# Designing a minibinder against an archaeal CapF domain

The target was an archaeal CapF (capsular polysaccharide assembling protein) C-terminal domain-containing protein: MAKQSMKKVMDSLKGIKPAFRDRRGAIFDILDETIRHVGIIDSRPGSSRGNHYHKKATQWTYVISGKIRIYLRDAKDGKAKVKVVQLNEGEIIKLPPYTIHTIETVKKSKMLILTDVPRINNGYEYDTFRVKIA

The starting binder was a helical protein of 79 residues: MTEEERRTDRRYYILVAKDFALDYFEALENGRPRKAAAAREYFREARAELSPEDRDLGFEGMEPEDAEELRRAYELLSR

Predicted starting complex, target first:
């Protein structure tokens, strides 16, 4: 179950292709899900964030520009090996609940963070669980 | 465990130690001494799991000013 769950996370990485293109430019359809919160993160090269997971929220991470690495562990498997994926501009990944994630910024990056749980009334903080070193 | 897996694992724990170091100083700046103390302990635990040659990594790709700030944080927390 842990291996299959992480495989689904890693397989969710995809590049967003234009939905429509003409002389004016292109339209990109990033996500078609019910979203309760959207944020933008600008990150300097070499910075990292996270080392946490959520019990309720699904998070999607989309790279507007730059390059990041996301280190992933299954929060339900104390022996889970760390997996890593790299996201380039135009790529998105789905991080379901109980997915420990740490985002390393390889180049100056701008990313969208989308979640299906609101942040009103400290909802994010109460659903965010920092991972201790074993 | 493959060599690639070992390298990924080491990189991950180096990043985690860096995050706890930054958490420490953020907590101090926001007047949260209990949170700062916890972050310091977690930093020490993470750093103790790293081999000596790995303990000073985590600066790759950083702007020089950012790297200098992190080095100072590491020095203060490593005592």
């Amino acid at each position: 179950m842990a291996k299959q769950s992480m495989k689904k996370v890693m397989d969710s990485l995809k590049g967003i292709k234009p939905a429509f293109r003409d002389r004016r430019g292109a339209i990109f359809d990033i996500l078609d899900e019910t979203i309760r919160h959207v944020g933008i993160i600008d990150s300097r090269p070499g910075s990292s964030r996270g080392n946490h997971y959520h019990k309720k929220a699904t998070q999607w991470t989309y790279v507007i520009s730059g390059k990041i690495r996301i280190y992933l562990r299954d929060a339900k498997d104390g022996k889970a090996k760390v997996k890593v994926v790299q996201l380039n501009e135009g790529e998105i990944i789905k991080l379901p609940p109980y997915t420990i994630h740490t985002i390393e910024t390889v180049k100056k990056s701008k990313m969208l963070i989308l979640t299906d749980v609101p942040r009103i009334n400290n909802g994010y903080e109460y659903d965010t669980f920092r991972v201790k070193i074993a | 465990m493959t060599e690639e897996e070992r390298r990924t694992d080491r990189r991950y724990y180096i990043l985690v130690a860096k995050d706890f170091a930054l958490d420490y100083f953020e907590a101090l700046e926001n007047g949260r001494p209990r949170k700062a103390a916890a972050a310091r302990e977690y930093f020490r635990e993470a750093r103790a799991e790293l081999s000596p040659e790995d303990r000073d990594l985590g600066f790759e790709g950083m702007e020089p000013e950012d790297a200098e700030e992190l080095r100072r944080a590491y020095e203060l927390l490593s005592r």

The site was a face of the target's strands, including Ser48, Asn51, Tyr71 and Glu104, bordered by loops carrying Arg44, Lys81 and Ile133. Binder helix 1 lay across it, with helices 2 and 4 at the edges. All structures and binding effects here were computed, and none was measured.

## Helix 1 and the target's strands

The first design put histidine in place of binder Tyr12 and methionine in place of Gly61. Tyr12 had hydrogen-bonded to target Asn51 and Arg73 and packed against Tyr71, Arg73 and Val82, while Gly61 grazed Pro45 and Gly46. The predicted effect was negative, and the starting design remained the current lead. No reliable binding arrangement emerged, perhaps because histidine filled less space than tyrosine.

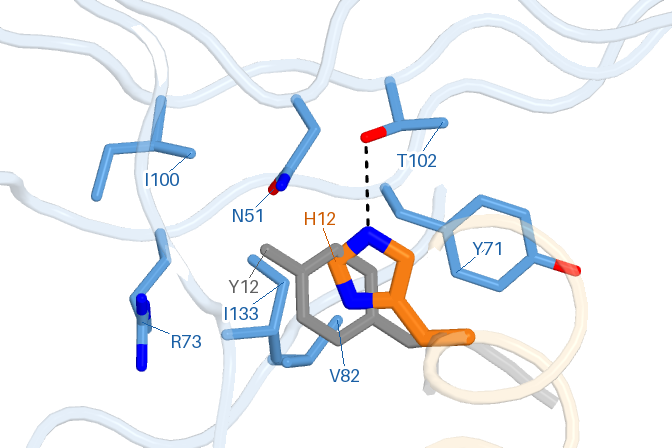
Histidine in place of Tyr12 near target Asn51, Tyr71 and Arg73, with the old side chain gray, the new one orange and target residues blue. Throughout, dashed lines are the polar contacts of just the one model drawn; the text counts only contacts that most of the models share.

Asparagine in place of binder Asp19, which packed against and hydrogen-bonded to target Ser48, was predicted to strengthen binding and was kept. Asn19 made the same contacts, so they did not explain the gain; a neutral amide may simply have been cheaper to bury than a charge.

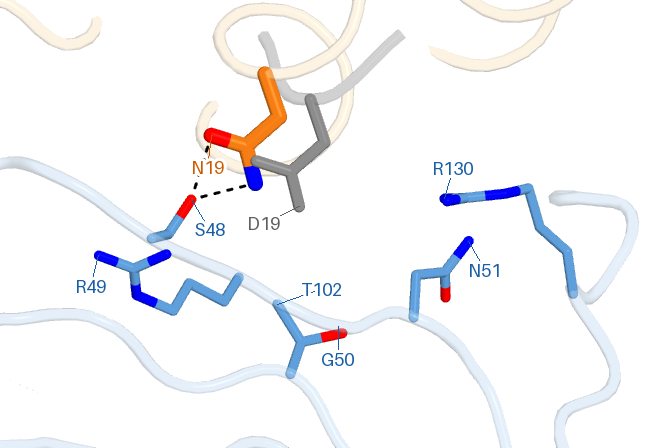
Asparagine in place of Asp19, near target Ser48 and Asn51.

Next came tyrosine in place of binder Arg11, then lying against target Arg69, and asparagine in place of Tyr13, which rested on target Ile133. Predicted binding was essentially unchanged, and neither was kept. Tyr11 packed on target Tyr71 and hydrogen-bonded to Glu104, and Asn13 still touched Ile133. Gains and losses elsewhere may have cancelled.

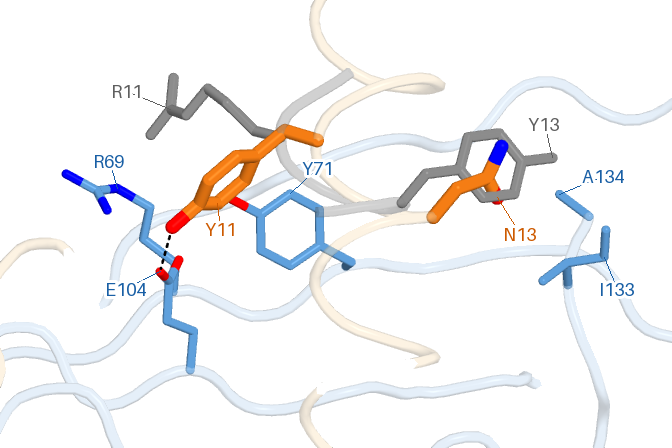
Tyrosine in place of Arg11 and asparagine in place of Tyr13, near target Tyr71, Glu104 and Ile133.

Another design had tryptophan in place of binder Tyr12, still set among target Asn51, Tyr71, Arg73 and Val82, and alanine in place of Glu45, which brushed Lys132 and Ile133. The predicted effect was positive, making this the current lead. Trp12 retained the packing, reached target Ile133 and exchanged tyrosine's hydrogen bonds for one to Thr102. Ala45 also settled on Ile133. Better nonpolar coverage probably helped, though neither change was tested alone.

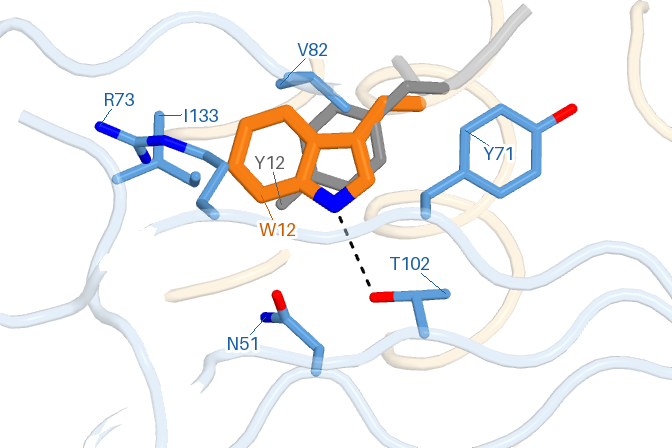
Tryptophan in place of Tyr12, among target Tyr71, Arg73, Thr102 and Ile133.

## The flanks of the site and the Glu104 region

With leucine in place of binder Ala45, which lay on target Ile133, the predicted effect was neutral, and alanine stayed. Leu45 touched the same residue, but binder Trp12 lost its contact there, suggesting that the extra bulk only redistributed the packing.

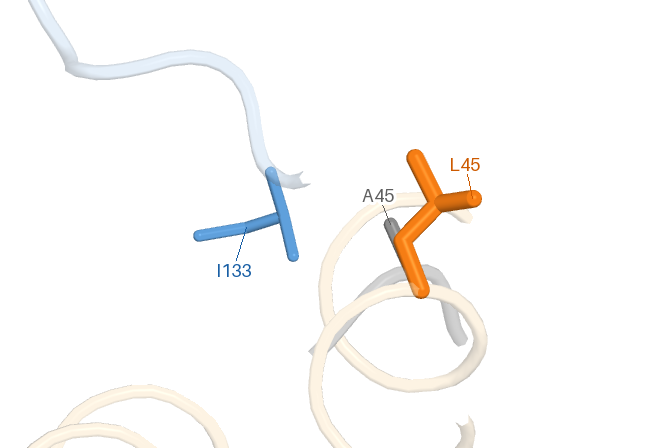
Leucine in place of Ala45, beside target Ile133.

Isoleucine in place of Gly61, the binder loop residue skimming target Pro45 and Gly46, was predicted to weaken binding and was dropped. Ile61 packed on Gly46, while binder Asp66 stopped packing on target Arg44. Branching next to the backbone may have strained the loop.

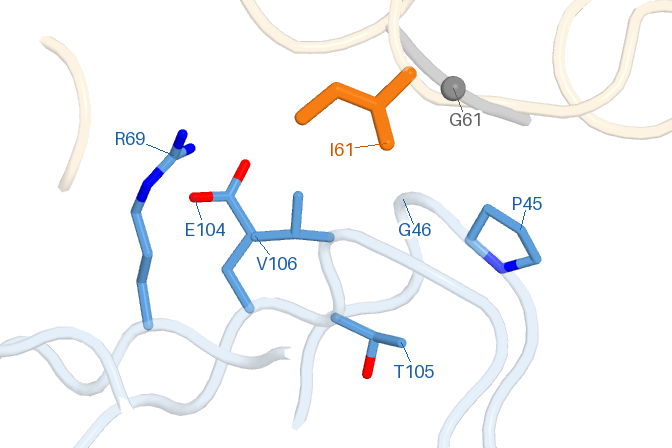
Isoleucine in place of Gly61, near target Pro45 and Gly46.

Methionine in place of the same lightly touching Gly61, now on its own, left predicted binding about level and was not adopted. Met61 reached target Glu104 and Val106, its flexibility perhaps making it easier to fit than isoleucine. This pointed to His12 as the earlier problem, although the surrounding sequence had since changed.

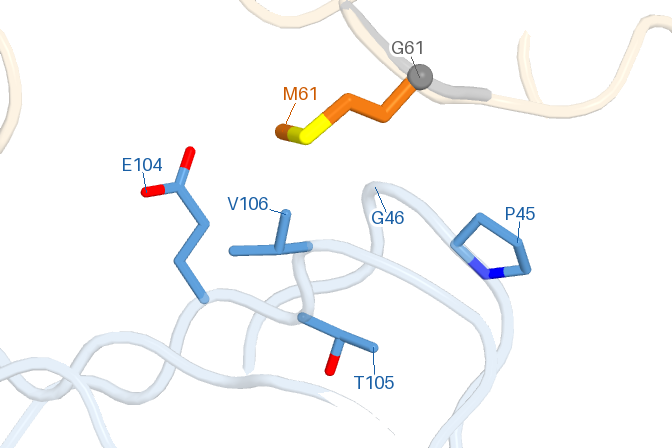
Methionine in place of Gly61, near target Glu104 and Val106.

Tyrosine in place of binder Arg11 was also tried alone. In the current lead, arginine packed on target Tyr71 and formed a salt bridge with Glu104. The predicted effect was negative, so arginine stayed. Tyr11 kept the packing but offered Glu104 an uncharged hydrogen bond, and binder Asn19 lost its bond to target Ser48. The earlier, neutral tyrosine design had come from a lead without that salt bridge, which may explain the difference.

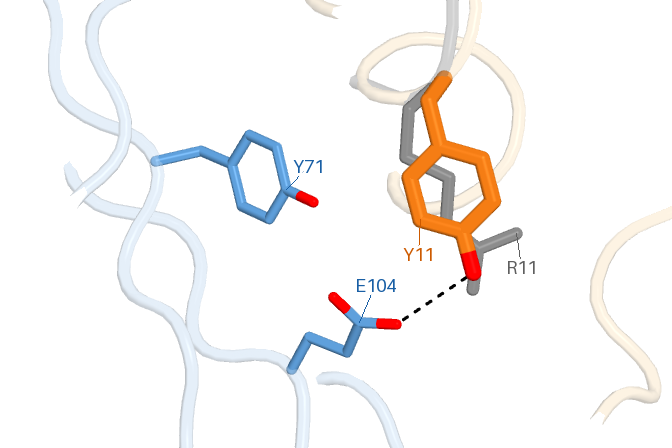
Tyrosine in place of Arg11, beside target Tyr71 and Glu104.

On binder helix 2, glutamate in place of Tyr42, which lay against target Arg130 and Lys132, was predicted to strengthen binding and was carried forward. Glu42 packed on Lys132 and Ala134 and hydrogen-bonded to the backbone of Ile133 and Ala134. Its carboxylate probably suited the exposed backbone NH groups and nearby positive charge.

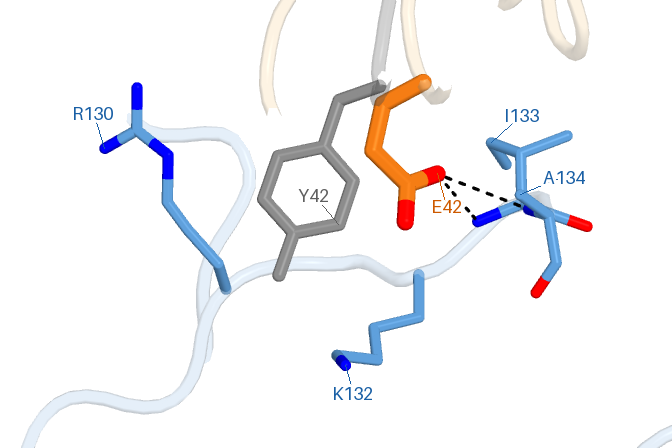
Glutamate in place of Tyr42, near target Lys132, Ile133 and Ala134.

## Along the binding face of helix 1

Valine in place of binder Thr8 was paired with tyrosine in place of Leu15. Thr8 had touched target Tyr71, Val82 and Val84, and Leu15 had touched Tyr71, Thr102 and Glu104. The predicted effect was positive, and both entered the current lead. Val8 added contact with target Lys83, while Tyr15 reached Ser48 and hydrogen-bonded to Glu104. Either could have helped: valine matched a nonpolar patch at threonine's size, and tyrosine combined packing with a polar tip.

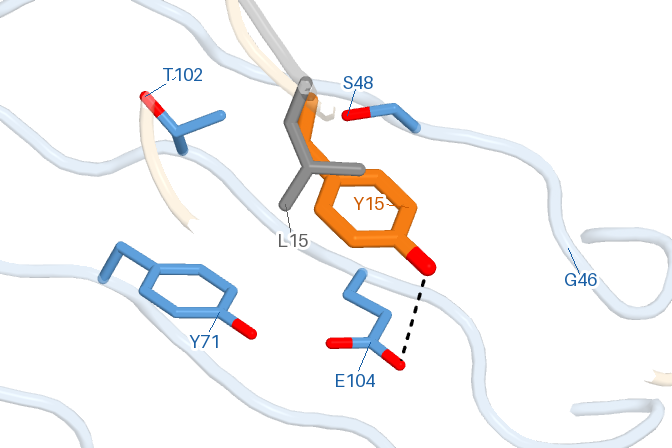
Tyrosine in place of Leu15, near target Ser48, Tyr71 and Glu104.

Threonine in place of binder Val16, which packed on target Ile133, was predicted to weaken binding sharply and was discarded. Thr16 held no consistent contact with the target. Since the two side chains are similar in shape, the likely cost was putting a hydroxyl against a hydrophobic surface.

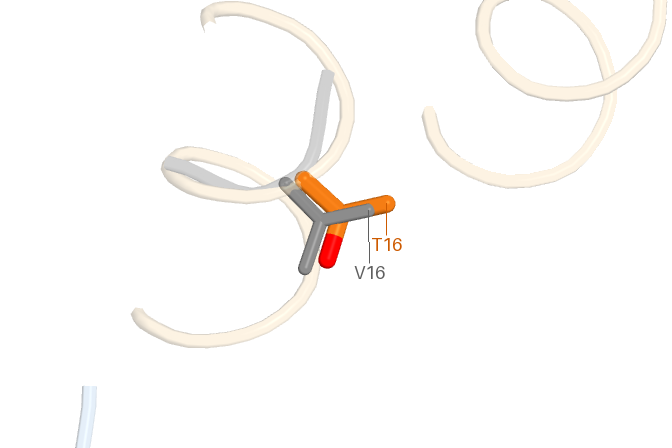
Threonine in place of Val16, with the old binder laid onto the new pose and no target residue near enough to draw.

Phenylalanine in place of binder Val8 came with glutamine in place of Lys18. Val8 had nestled against target Tyr71 and Val82 through Val84, while Lys18 touched Ser48 and hydrogen-bonded to the Gly46 backbone. The predicted effect was strongly negative, and neither was kept. The binder could not be placed with confidence. The ring may have crowded its patch, or lysine's bond may have been missed.

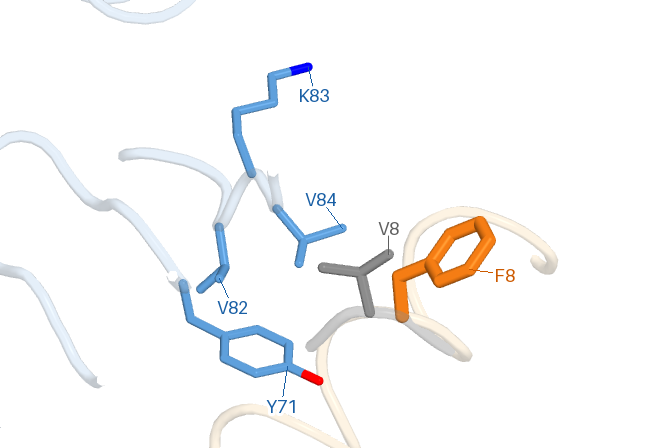
Phenylalanine in place of Val8, laid onto the earlier pose near target Tyr71, Val82 and Val84.

A further design used alanine in place of binder Asp9, which hardly reached target Val82, and glutamine in place of Asn19, which bonded to Ser48 and touched Asn51. This pair was predicted to strengthen binding and became the current lead. Ala9 remained peripheral, while Gln19 hydrogen-bonded to target Asn51 and packed on Arg130. Binder Tyr15 left target Tyr71 and lost its Glu104 bond, but its backbone bonded to Ser48. Glutamine's reach or alanine's preference for helices could have contributed.

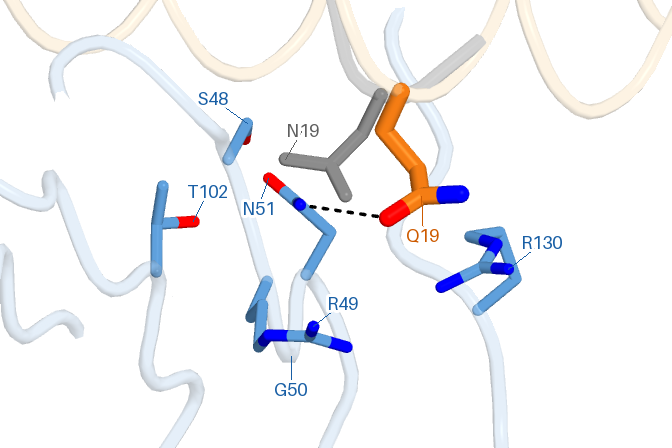
Glutamine in place of Asn19, near target Ser48, Asn51 and Arg130.

Lysine in place of binder Glu5 was combined with arginine in place of Tyr15. Glu5 had formed a salt bridge with target Lys81, and Tyr15 lay on Ser47, Ser48 and Glu104. Binding was predicted to weaken greatly, so both were dropped. No dependable arrangement was found. Repulsion from Lys81 and loss of the aromatic ring were both plausible causes.

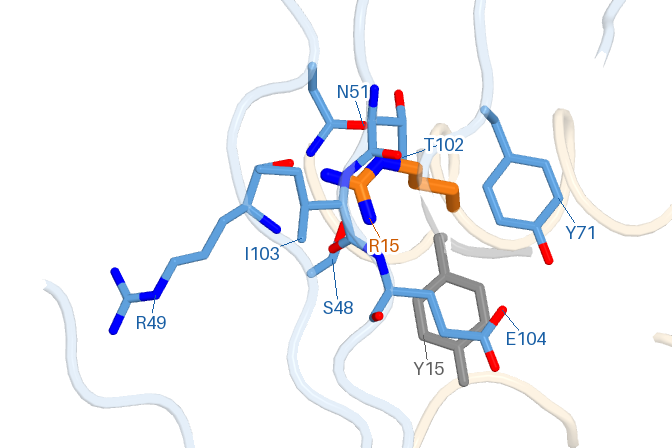
Arginine in place of Tyr15, laid onto the earlier pose near target Ser48, Tyr71 and Glu104.

Isoleucine in place of binder Glu5, the partner of target Lys81, accompanied arginine in place of Gly61, which just reached target Pro45. Here the predicted effect was strongly negative, and the current lead stood. Ile5 made no lasting contact, and Arg61 only grazed the target. Both designs lacking Glu5 had fared badly, suggesting that its salt bridge mattered, though each carried a second change.

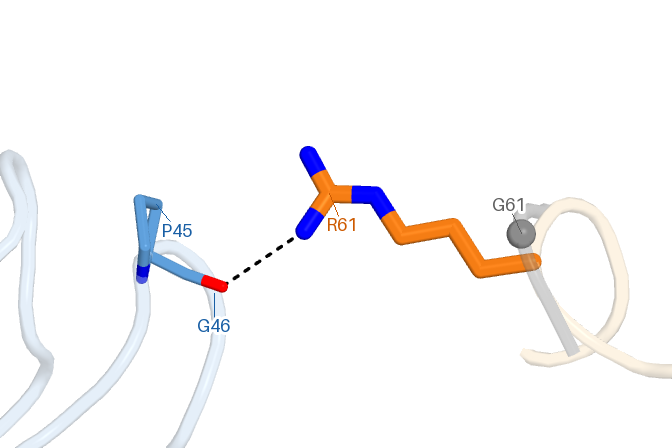
Arginine in place of Gly61 near target Pro45 and Gly46, with the old binder laid onto the new pose.

Lysine in place of binder Arg11, which packed on target Tyr71 and paired with Glu104 near the like-charged Arg69, was predicted to weaken binding substantially and was set aside. Lys11 reproduced all these interactions, so the contacts left the loss unexplained. Arginine's flat, broad tip may have fitted better.

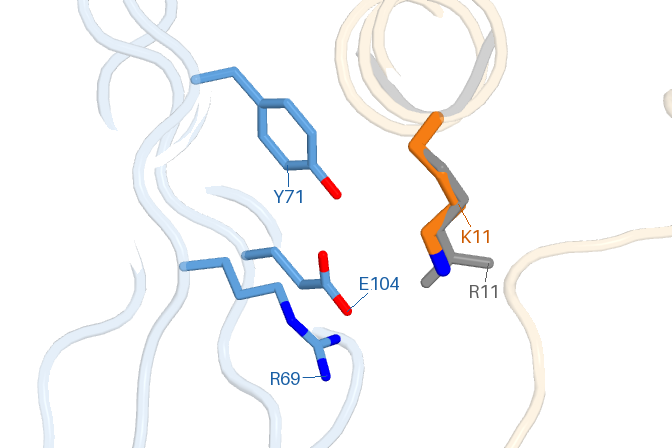
Lysine in place of Arg11, near target Arg69, Tyr71 and Glu104.

Asparagine in place of binder Val16, now touching target Val131 and Ile133, had a large negative predicted effect, and valine stayed. The model found no convincing placement for the binder. As with threonine, a polar group probably suited this hydrophobic spot poorly.

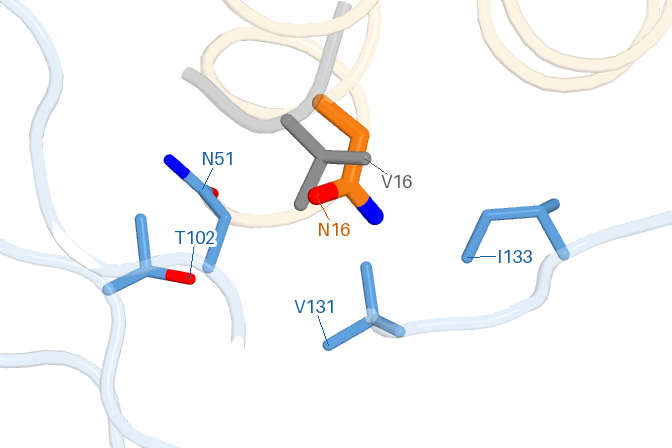
Asparagine in place of Val16, laid onto the earlier pose near target Val131 and Ile133.

## What this target asked of a binder

The best design overall carried Val8, Ala9, Trp12, Tyr15, Gln19, Glu42 and Ala45. It had a confidently modelled interface and was predicted to bind far better than the start.

Its sequence was: MTEEERRVARRWYIYVAKQFALDYFEALENGRPRKAAAAREEFRAARAELSPEDRDLGFEGMEPEDAEELRRAYELLSR

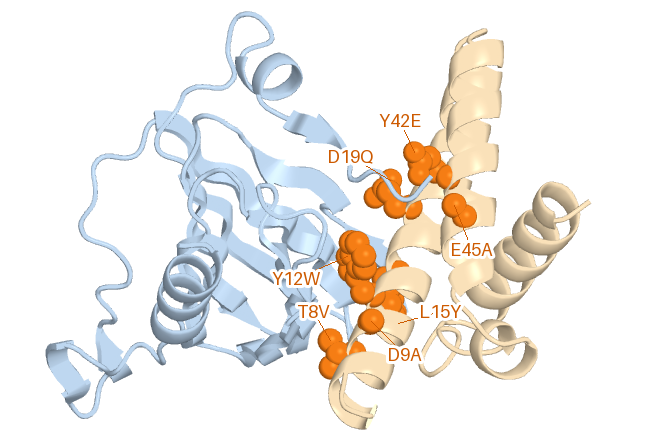
The final complex, with the target pale blue, the binder pale orange and side chains differing from the start as orange spheres.

The predictions favored a largely nonpolar core on binder helix 1: valine at 8 against target Val82 and Val84, tryptophan at 12 between Tyr71 and Ile133, tyrosine at 15 beside Ser48, and valine at 16 on Val131 and Ile133. The choices at 8, 12 and 15 rested on paired changes.

Around that core, they favored binder Arg11 facing target Glu104, a neutral amide at 19 near Ser48 and Asn51, Glu42 on the backbone of Ile133 and Ala134, and probably Glu5 opposite Lys81. Binder Asp23, Glu65 and Asp66 formed further salt bridges with target Arg130 and Arg44 but were never varied.

The predictions argued against polar residues at binder position 16, lysine at 11 and isoleucine at 61, and less certainly against tyrosine at 11, histidine at 12 and a large ring at 8. Extra bulk at 45 or 61 brought no predicted gain.